# Redesigning a nanobody against a histidine triad protein

The target is a histidine triad (HIT) family protein from Bacillaceae: MNNSCIFCSVTKGDIPSNTIMENDWTKSFLDIRPINPGHTLVIPKMHVNSIHDLNEENYLRLMESVRQISSILHEKFTPRKVGIAIAGFDIEHLHIHVVPMYRYHDITSEKYLTGTILEADPNSLKEIEEFIKSE

The starting binder is a nanobody: QVQLVESGGGLVQPGGSLRLSCAASGFPVIVPDMYWVRQAPGKGPEWLSHMNFFTSSKKYTDSVKGRFTISRDNAKNTLYLQMNSLKPDDTAVYYCVADGIYDDDPDYWGQGTQVTVSS

Co-folded model of the target and the binder:
Amino acid sequence: MNNSCIFCSVTKGDIPSNTIMENDWTKSFLDIRPINPGHTLVIPKMHVNSIHDLNEENYLRLMESVRQISSILHEKFTPRKVGIAIAGFDIEHLHIHVVPMYRYHDITSEKYLTGTILEADPNSLKEIEEFIKSE
Amino acid sequence: QVQLVESGGGLVQPGGSLRLSCAASGFPVIVPDMYWVRQAPGKGPEWLSHMNFFTSSKKYTDSVKGRFTISRDNAKNTLYLQMNSLKPDDTAVYYCVADGIYDDDPDYWGQGTQVTVSS
Repeated sequence: MNNSCIFCSVTKGDIPSNTIMENDWTKSFLDIRPINPGHTLVIPKMHVNSIHDLNEENYLRLMESVRQISSILHEKFTPRKVGIAIAGFDIEHLHIHVVPMYRYHDITSEKYLTGTILEADPNSLKEIEEFIKSE
Repeated sequence: QVQLVESGGGLVQPGGSLRLSCAASGFPVIVPDMYWVRQAPGKGPEWLSHMNFFTSSKKYTDSVKGRFTISRDNAKNTLYLQMNSLKPDDTAVYYCVADGIYDDDPDYWGQGTQVTVSS
């Protein structure tokens, strides 16, 4: 557990999040700069920087959470495809983007690549969280 | 199927007020960007106002700033346009518009509601 890491603080509950799914090994929560409704980050609770730093068991645990989130987002948002990416350098805690895609370039858009996606209103994120959790 | 249905138009005297509604249905997701557009006889469309769901930002063209207010009720999936201090030049068909969702989708337009401002 790294006290200076924002995502470690999220897994401890010290920083609030719009949590979609959590188990003993991973936490999945809405990105505050979403590309599309339902844009979710899936992170291991252990502090590692890169996917190759995980042993096989922890890799499989993380990727199973990714698969489950992908299934939830597909059902709730009816995207053309669920995009999956590992790309960010700004936080040195492994995080996997899981994104409902409607347009071909949603996860490669200029806004996403240049970091100009605006921070979402907390109430809008809460509405998305509630929608995902609804029957 | 996706539908946008406007209502609340009518005949009003100059200086009066109207509230337009746009009921949205059939969208697979919460629609992020919605607009009000009007078209007066013999003129091209004028894009009046825009609201983004994620940022809650609201934007207006200069001709309506201070007189018109866009808002939405997410529980009812309804967009509103409160129109105050109406002028004869505001006479037009008013449309609710949502951005196309998928690649190659055109924007979605309602059928329009007539607003007539006359003394």

Residues are numbered sequentially along each chain, not by an antibody scheme. The target site includes loops around P34–P37, Y102–Y104 and E119–D121, with helical residues such as F77, S124, E127, I128 and F131. Initially, the binder's CDR1 touches target F77 and Y102, CDR2 spans the P34 loop, D121 and the S124 helix, and CDR3 lies along target Y102–Y104.

All structures and effects on binding described here are informed guesses from computation, and none has been measured. Each step modifies the working design, the best so far, and is compared with it.

## Step 1: D103G

Binder D103, in CDR3, packs against target R103 and Y104 and hydrogen-bonds to the Y104 backbone. Following D103G, the complex is predicted to show severely impaired binding.

No reliable pose emerges. Glycine removes the side chain and makes the backbone more flexible, and either could unseat CDR3. D103 stays.

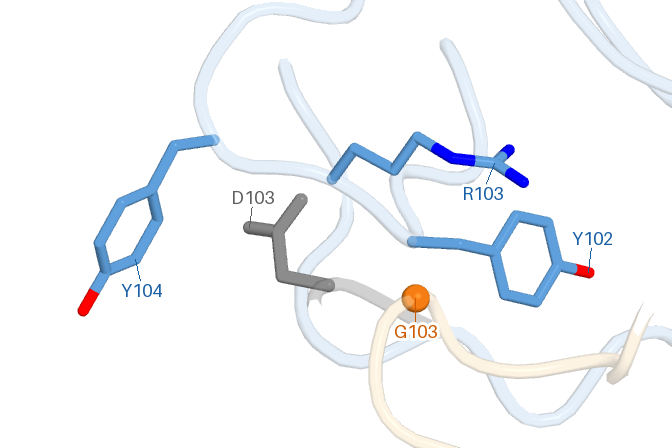
D103G beside target Y102, R103 and Y104, with the old side chain gray, the new one orange and target residues blue. These views use one predicted model apiece and draw its polar contacts as dashes; the text counts only contacts that most of the models share.

## Step 2: G100P

Binder G100, also in CDR3, makes a backbone hydrogen bond to target R103. The likely effect of G100P is that binding gets stronger.

The bond survives and the pose shifts. Binder P28 gains contact with target F131, and binder I30 with target E127 and I128, while binder V29, F53 and F54 each lose a contact. Proline restricts the backbone and may hold CDR3 in a useful shape. G100P enters the working design.

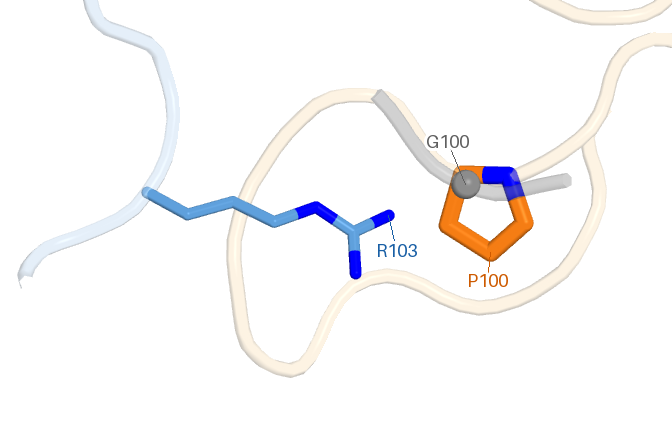
G100P with target R103.

## Step 3: F54G

In CDR2, binder F54 rests on target P34 and L118 and shares a backbone-to-backbone hydrogen bond with D121. If F54G is engineered into this binder, the target is expected to find it an essentially unchanged partner.

Glycine keeps the D121 bond and adds a backbone bond to target S124, which may offset the lost packing. Elsewhere, binder Y102 loses its bond to target T78. F54 is retained.

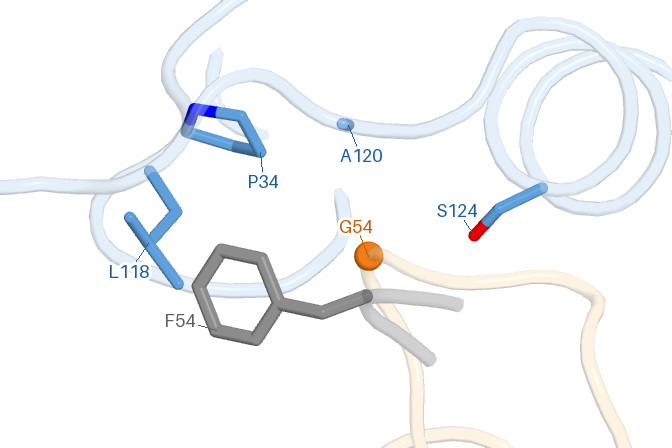
F54G among target P34, L118, A120 and S124.

## Step 4: F53K and Y102F

Binder F53, in CDR2, packs against target P34, N36, P37 and I128 and bonds through its backbone to S124. Binder Y102, in CDR3, touches target R80 and Y102 and hydrogen-bonds to the T78 backbone. F53K and Y102F are evaluated together, and the predicted effect on binding is favorable.

K53 keeps only the S124 bond, and F102 only the contact with target Y102. Binder F54 now reaches target N36 and P37, perhaps using room the neighboring ring has vacated. Neither change can be credited alone, and both are carried forward.

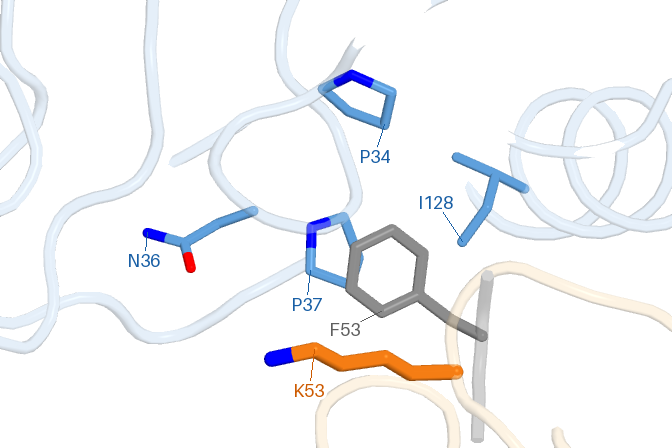
F53K with target P34, N36, P37 and I128.

## Step 5: F27G

Binder F27, in CDR1, only grazes target T78. Following F27G, the modelled complex shows greatly impaired binding.

The variant has no dependable pose. So faint a contact cannot explain this, but an aromatic residue here often supports the CDR1 fold, and glycine may remove that support. F27 stays.

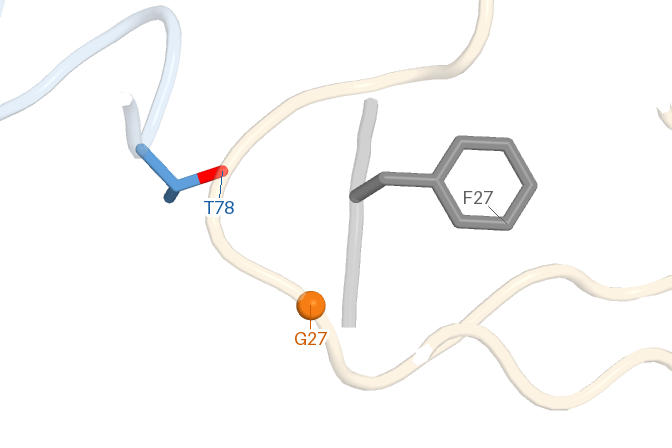
F27G near target T78, with the variant laid onto the earlier design's pose.

## Step 6: F54Y and D103Y

Binder F54 now packs against target P34, N36, P37 and A120, with backbone bonds to D121 and S124. Binder D103 touches target R103 and bonds to the Y104 backbone. The likely effect of F54Y with D103Y is that binding gets much weaker.

Y54 bonds to the target I35 backbone but keeps only P34 of its former partners. Y103 merely brushes target Y102, and binder I101 loses its backbone bond to target R103. Both loops appear to loosen, so the blame cannot yet be divided. The pair is discarded.

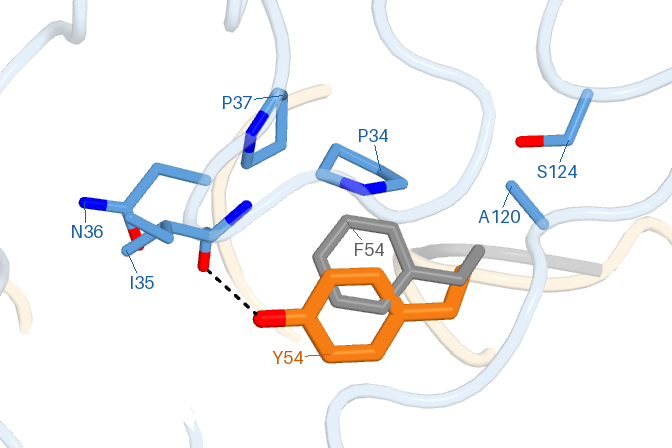
F54Y with target P34, I35, N36, P37, A120 and S124.

## Step 7: V31F

Binder V31, in CDR1, sits against target Y102. If V31F is engineered in, the target is predicted to find the binder a far looser partner.

The ring keeps that contact and adds target N36 and P37, so lost packing is not the explanation. It may crowd a surface that binder F54 already occupies. V31 remains.

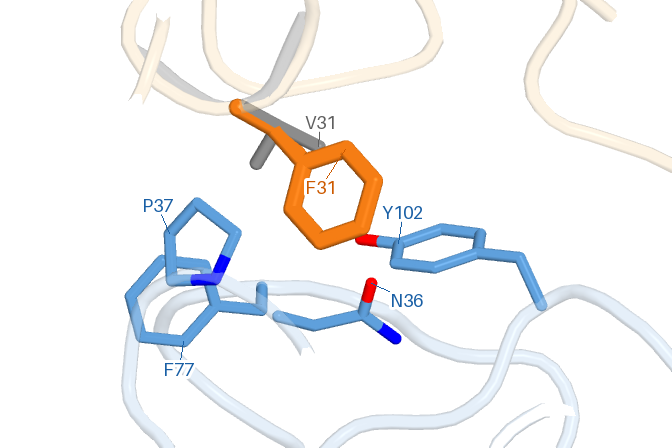
V31F among target N36, P37, F77 and Y102.

## Step 8: F54Y and D103S

Binder F54 lies across the target's P34 loop, and binder D103 meets target R103 and Y104. Evaluated together, F54Y and D103S receive an unfavorable prediction for binding.

Y54 touches target P34 and bonds to the I35 and D121 backbones, but loses its other contacts. S103 hardly reaches target R103, the Y104 bond disappears, and binder I101 again loses its bond to target R103. Serine may be too short to replace aspartate, although the tyrosine could account for the decline. Neither change is kept.

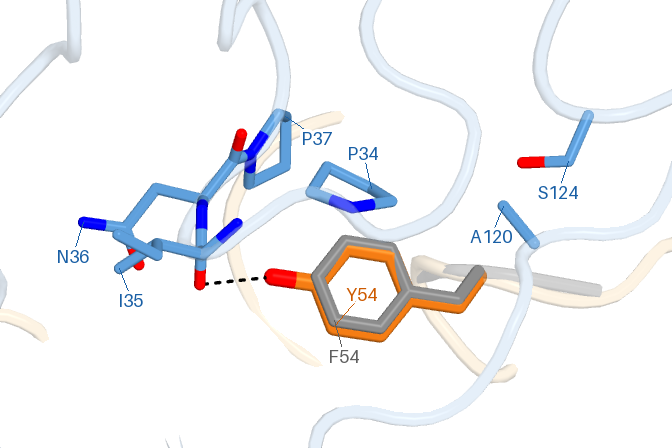
F54Y beside target P34–P37, A120 and S124.

## Step 9: F54E

Binder F54 combines ring packing with backbone bonds to target D121 and S124. Following F54E, the complex is predicted to show impaired binding.

Glutamate only skims target L118, A120, D121 and S124. Binder S56 gains a bond to target E127 but loses both of its bonds to D121. A negative charge probably suits neither the proline-rich patch nor the nearby acidic D121. The working design stands.

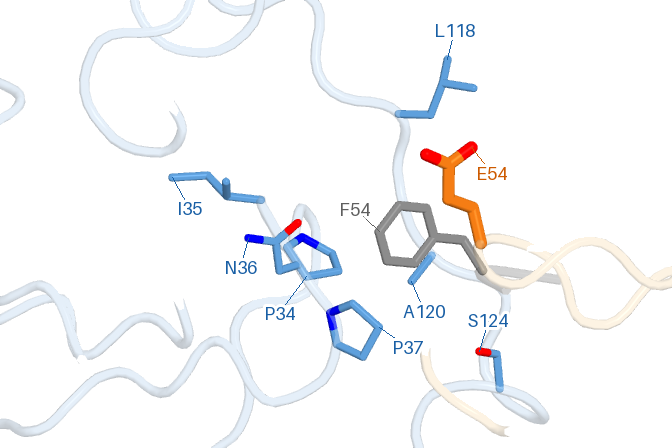
F54E with target P34–P37, L118, A120 and S124.

## Step 10: I30P

Binder I30, in CDR1, packs against E127, I128 and F131 on the target helix. The likely effect of I30P is that binding gets far weaker.

No trustworthy pose is found. Proline has less nonpolar reach than isoleucine and may also bend CDR1 away from the helix. I30 is retained.

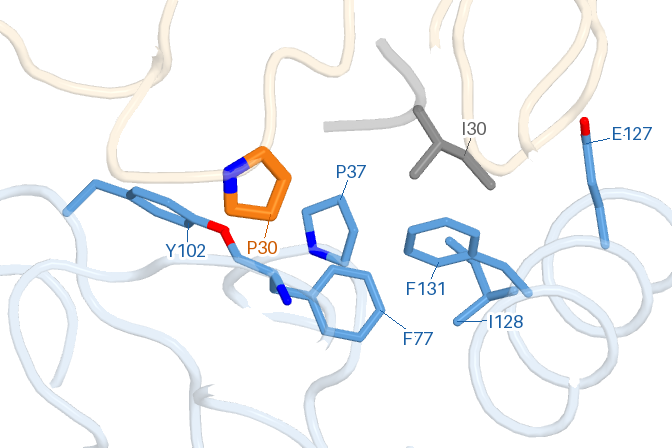
I30P, laid onto the earlier design's pose, with target P37, F77, Y102, E127, I128 and F131.

## Step 11: F102G

Binder F102 rests against target Y102. With F102G engineered into the binder, the target is expected to find it about as tight a partner as before.

Glycine makes only glancing contact with target Y102 and R103. The ring seems to contribute little, perhaps because binder V31 and I101 also cover that tyrosine. With no clear gain, F102 stays.

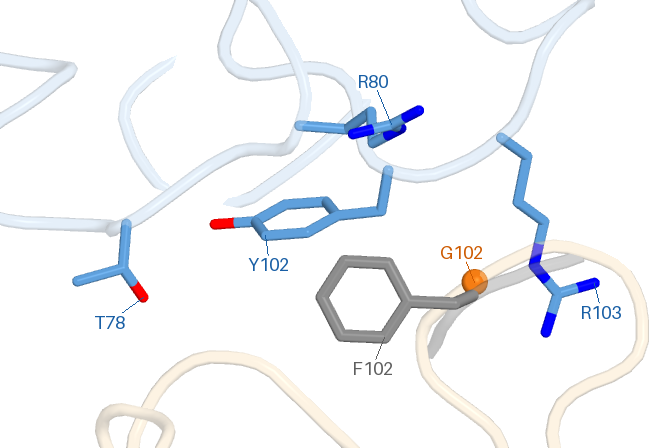
F102G near target T78, R80, Y102 and R103.

## Step 12: F54P

The backbone of binder F54 bonds to target D121 and S124, while its ring covers the P34 loop. F54P is evaluated for its effect on binding, and the computed call is unfavorable.

Only the S124 bond remains, and binder S56 again trades its target D121 bonds for one to E127. Proline lacks a backbone NH and constrains the loop, either of which could disrupt pairing with D121. The change is dropped.

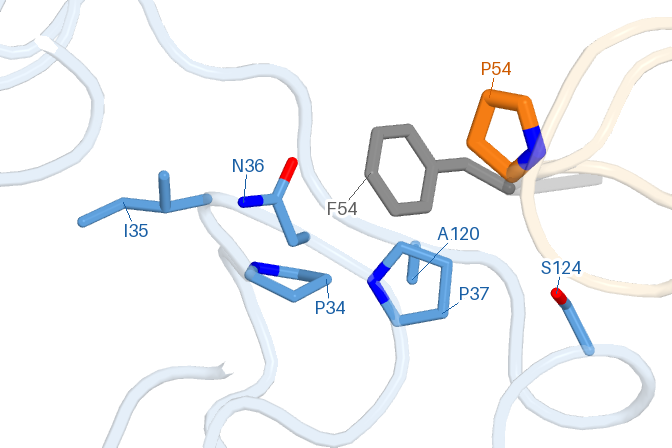
F54P with target P34–P37, A120 and S124.

## Step 13: F54Y

Here the ring of binder F54, which touches target P34, N36, P37 and A120, gains a hydroxyl with no accompanying change. Following F54Y, the modelled complex shows impaired binding.

Y54 keeps target P34 and the D121 bond, but loses its other packing and the S124 bond. Its new bond to the I35 backbone may draw the ring out of place. This change alone could explain step 8, while the larger loss in step 6 suggests an added cost from D103Y. F54 stays.

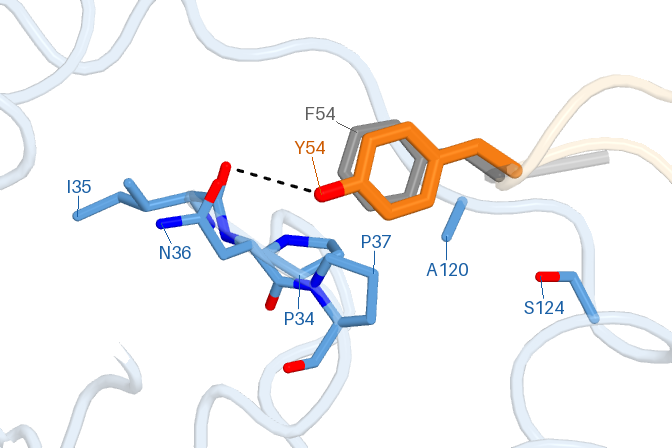
F54Y among target P34–P37, A120 and S124.

## Step 14: T55I

Binder T55, in CDR2, lightly touches target D121 and S124. The likely effect of T55I is that binding gets stronger.

Isoleucine is similarly peripheral, just brushing target E119, D121 and S124, so the contacts do not explain the gain. T55I joins the working design.

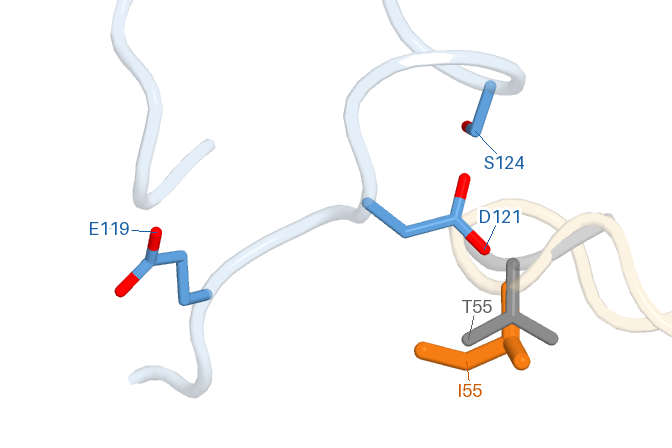
T55I with target E119, D121 and S124.

## Step 15: I101L

Binder I101, in CDR3, packs against target Y102 and makes a backbone bond to R103. If I101L is engineered in, the target is predicted to find the binder a largely unchanged partner.

Leucine preserves both interactions, as is plausible for a similar nonpolar side chain. Binder F54 loses its bond to target S124 without evident cost. I101 is kept.

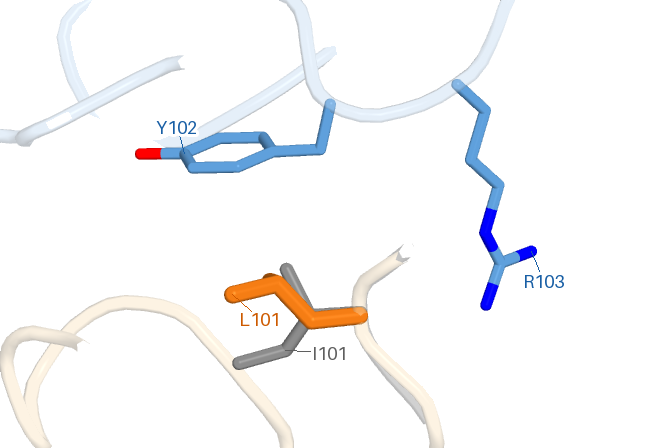
I101L beside target Y102 and R103.

## The resulting design

The best design comes from step 14 and carries F53K, T55I, G100P and Y102F. It has a confidently modelled interface and is predicted to bind far better than the starting nanobody.

Its sequence is: QVQLVESGGGLVQPGGSLRLSCAASGFPVIVPDMYWVRQAPGKGPEWLSHMNKFISSKKYTDSVKGRFTISRDNAKNTLYLQMNSLKPDDTAVYYCVADPIFDDDPDYWGQGTQVTVSS

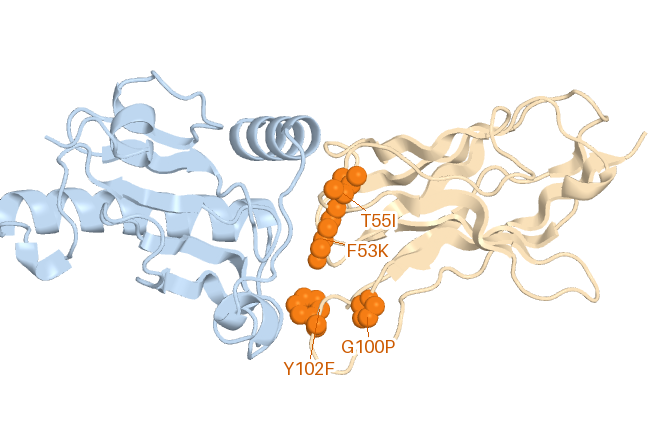
The final complex, with the target pale blue, the binder pale orange and side chains that differ from the start shown as orange spheres.

## What this target wants from a binder

In CDR1, the predictions favor nonpolar side chains of fitting size: I30 against target E127, I128 and F131, and compact V31 against target Y102. They also favor keeping F27, despite its minimal contact. Binder framework residues R72 and N74 add a salt bridge and a hydrogen bond to target E127, though neither is varied here.

In CDR2, they favor F54 over target P34, N36 and P37, with the backbone of F54 and nearby S56 bonding to target D121. Glycine at 54 is tolerated in an earlier design, where it makes both backbone bonds, so the ring may matter less than the loop's placement. Isoleucine is preferred to threonine at 55, and K53 is supported only together with F102.

In CDR3, they favor proline at 100, isoleucine or leucine at 101 against target Y102, and D103 beside target R103 and Y104. Binder position 102 appears permissive.

The binder changes to avoid, on these predictions, are glycine at 27 or 103, proline at 30, phenylalanine at 31, tyrosine, glutamate or proline at 54, and probably tyrosine at 103.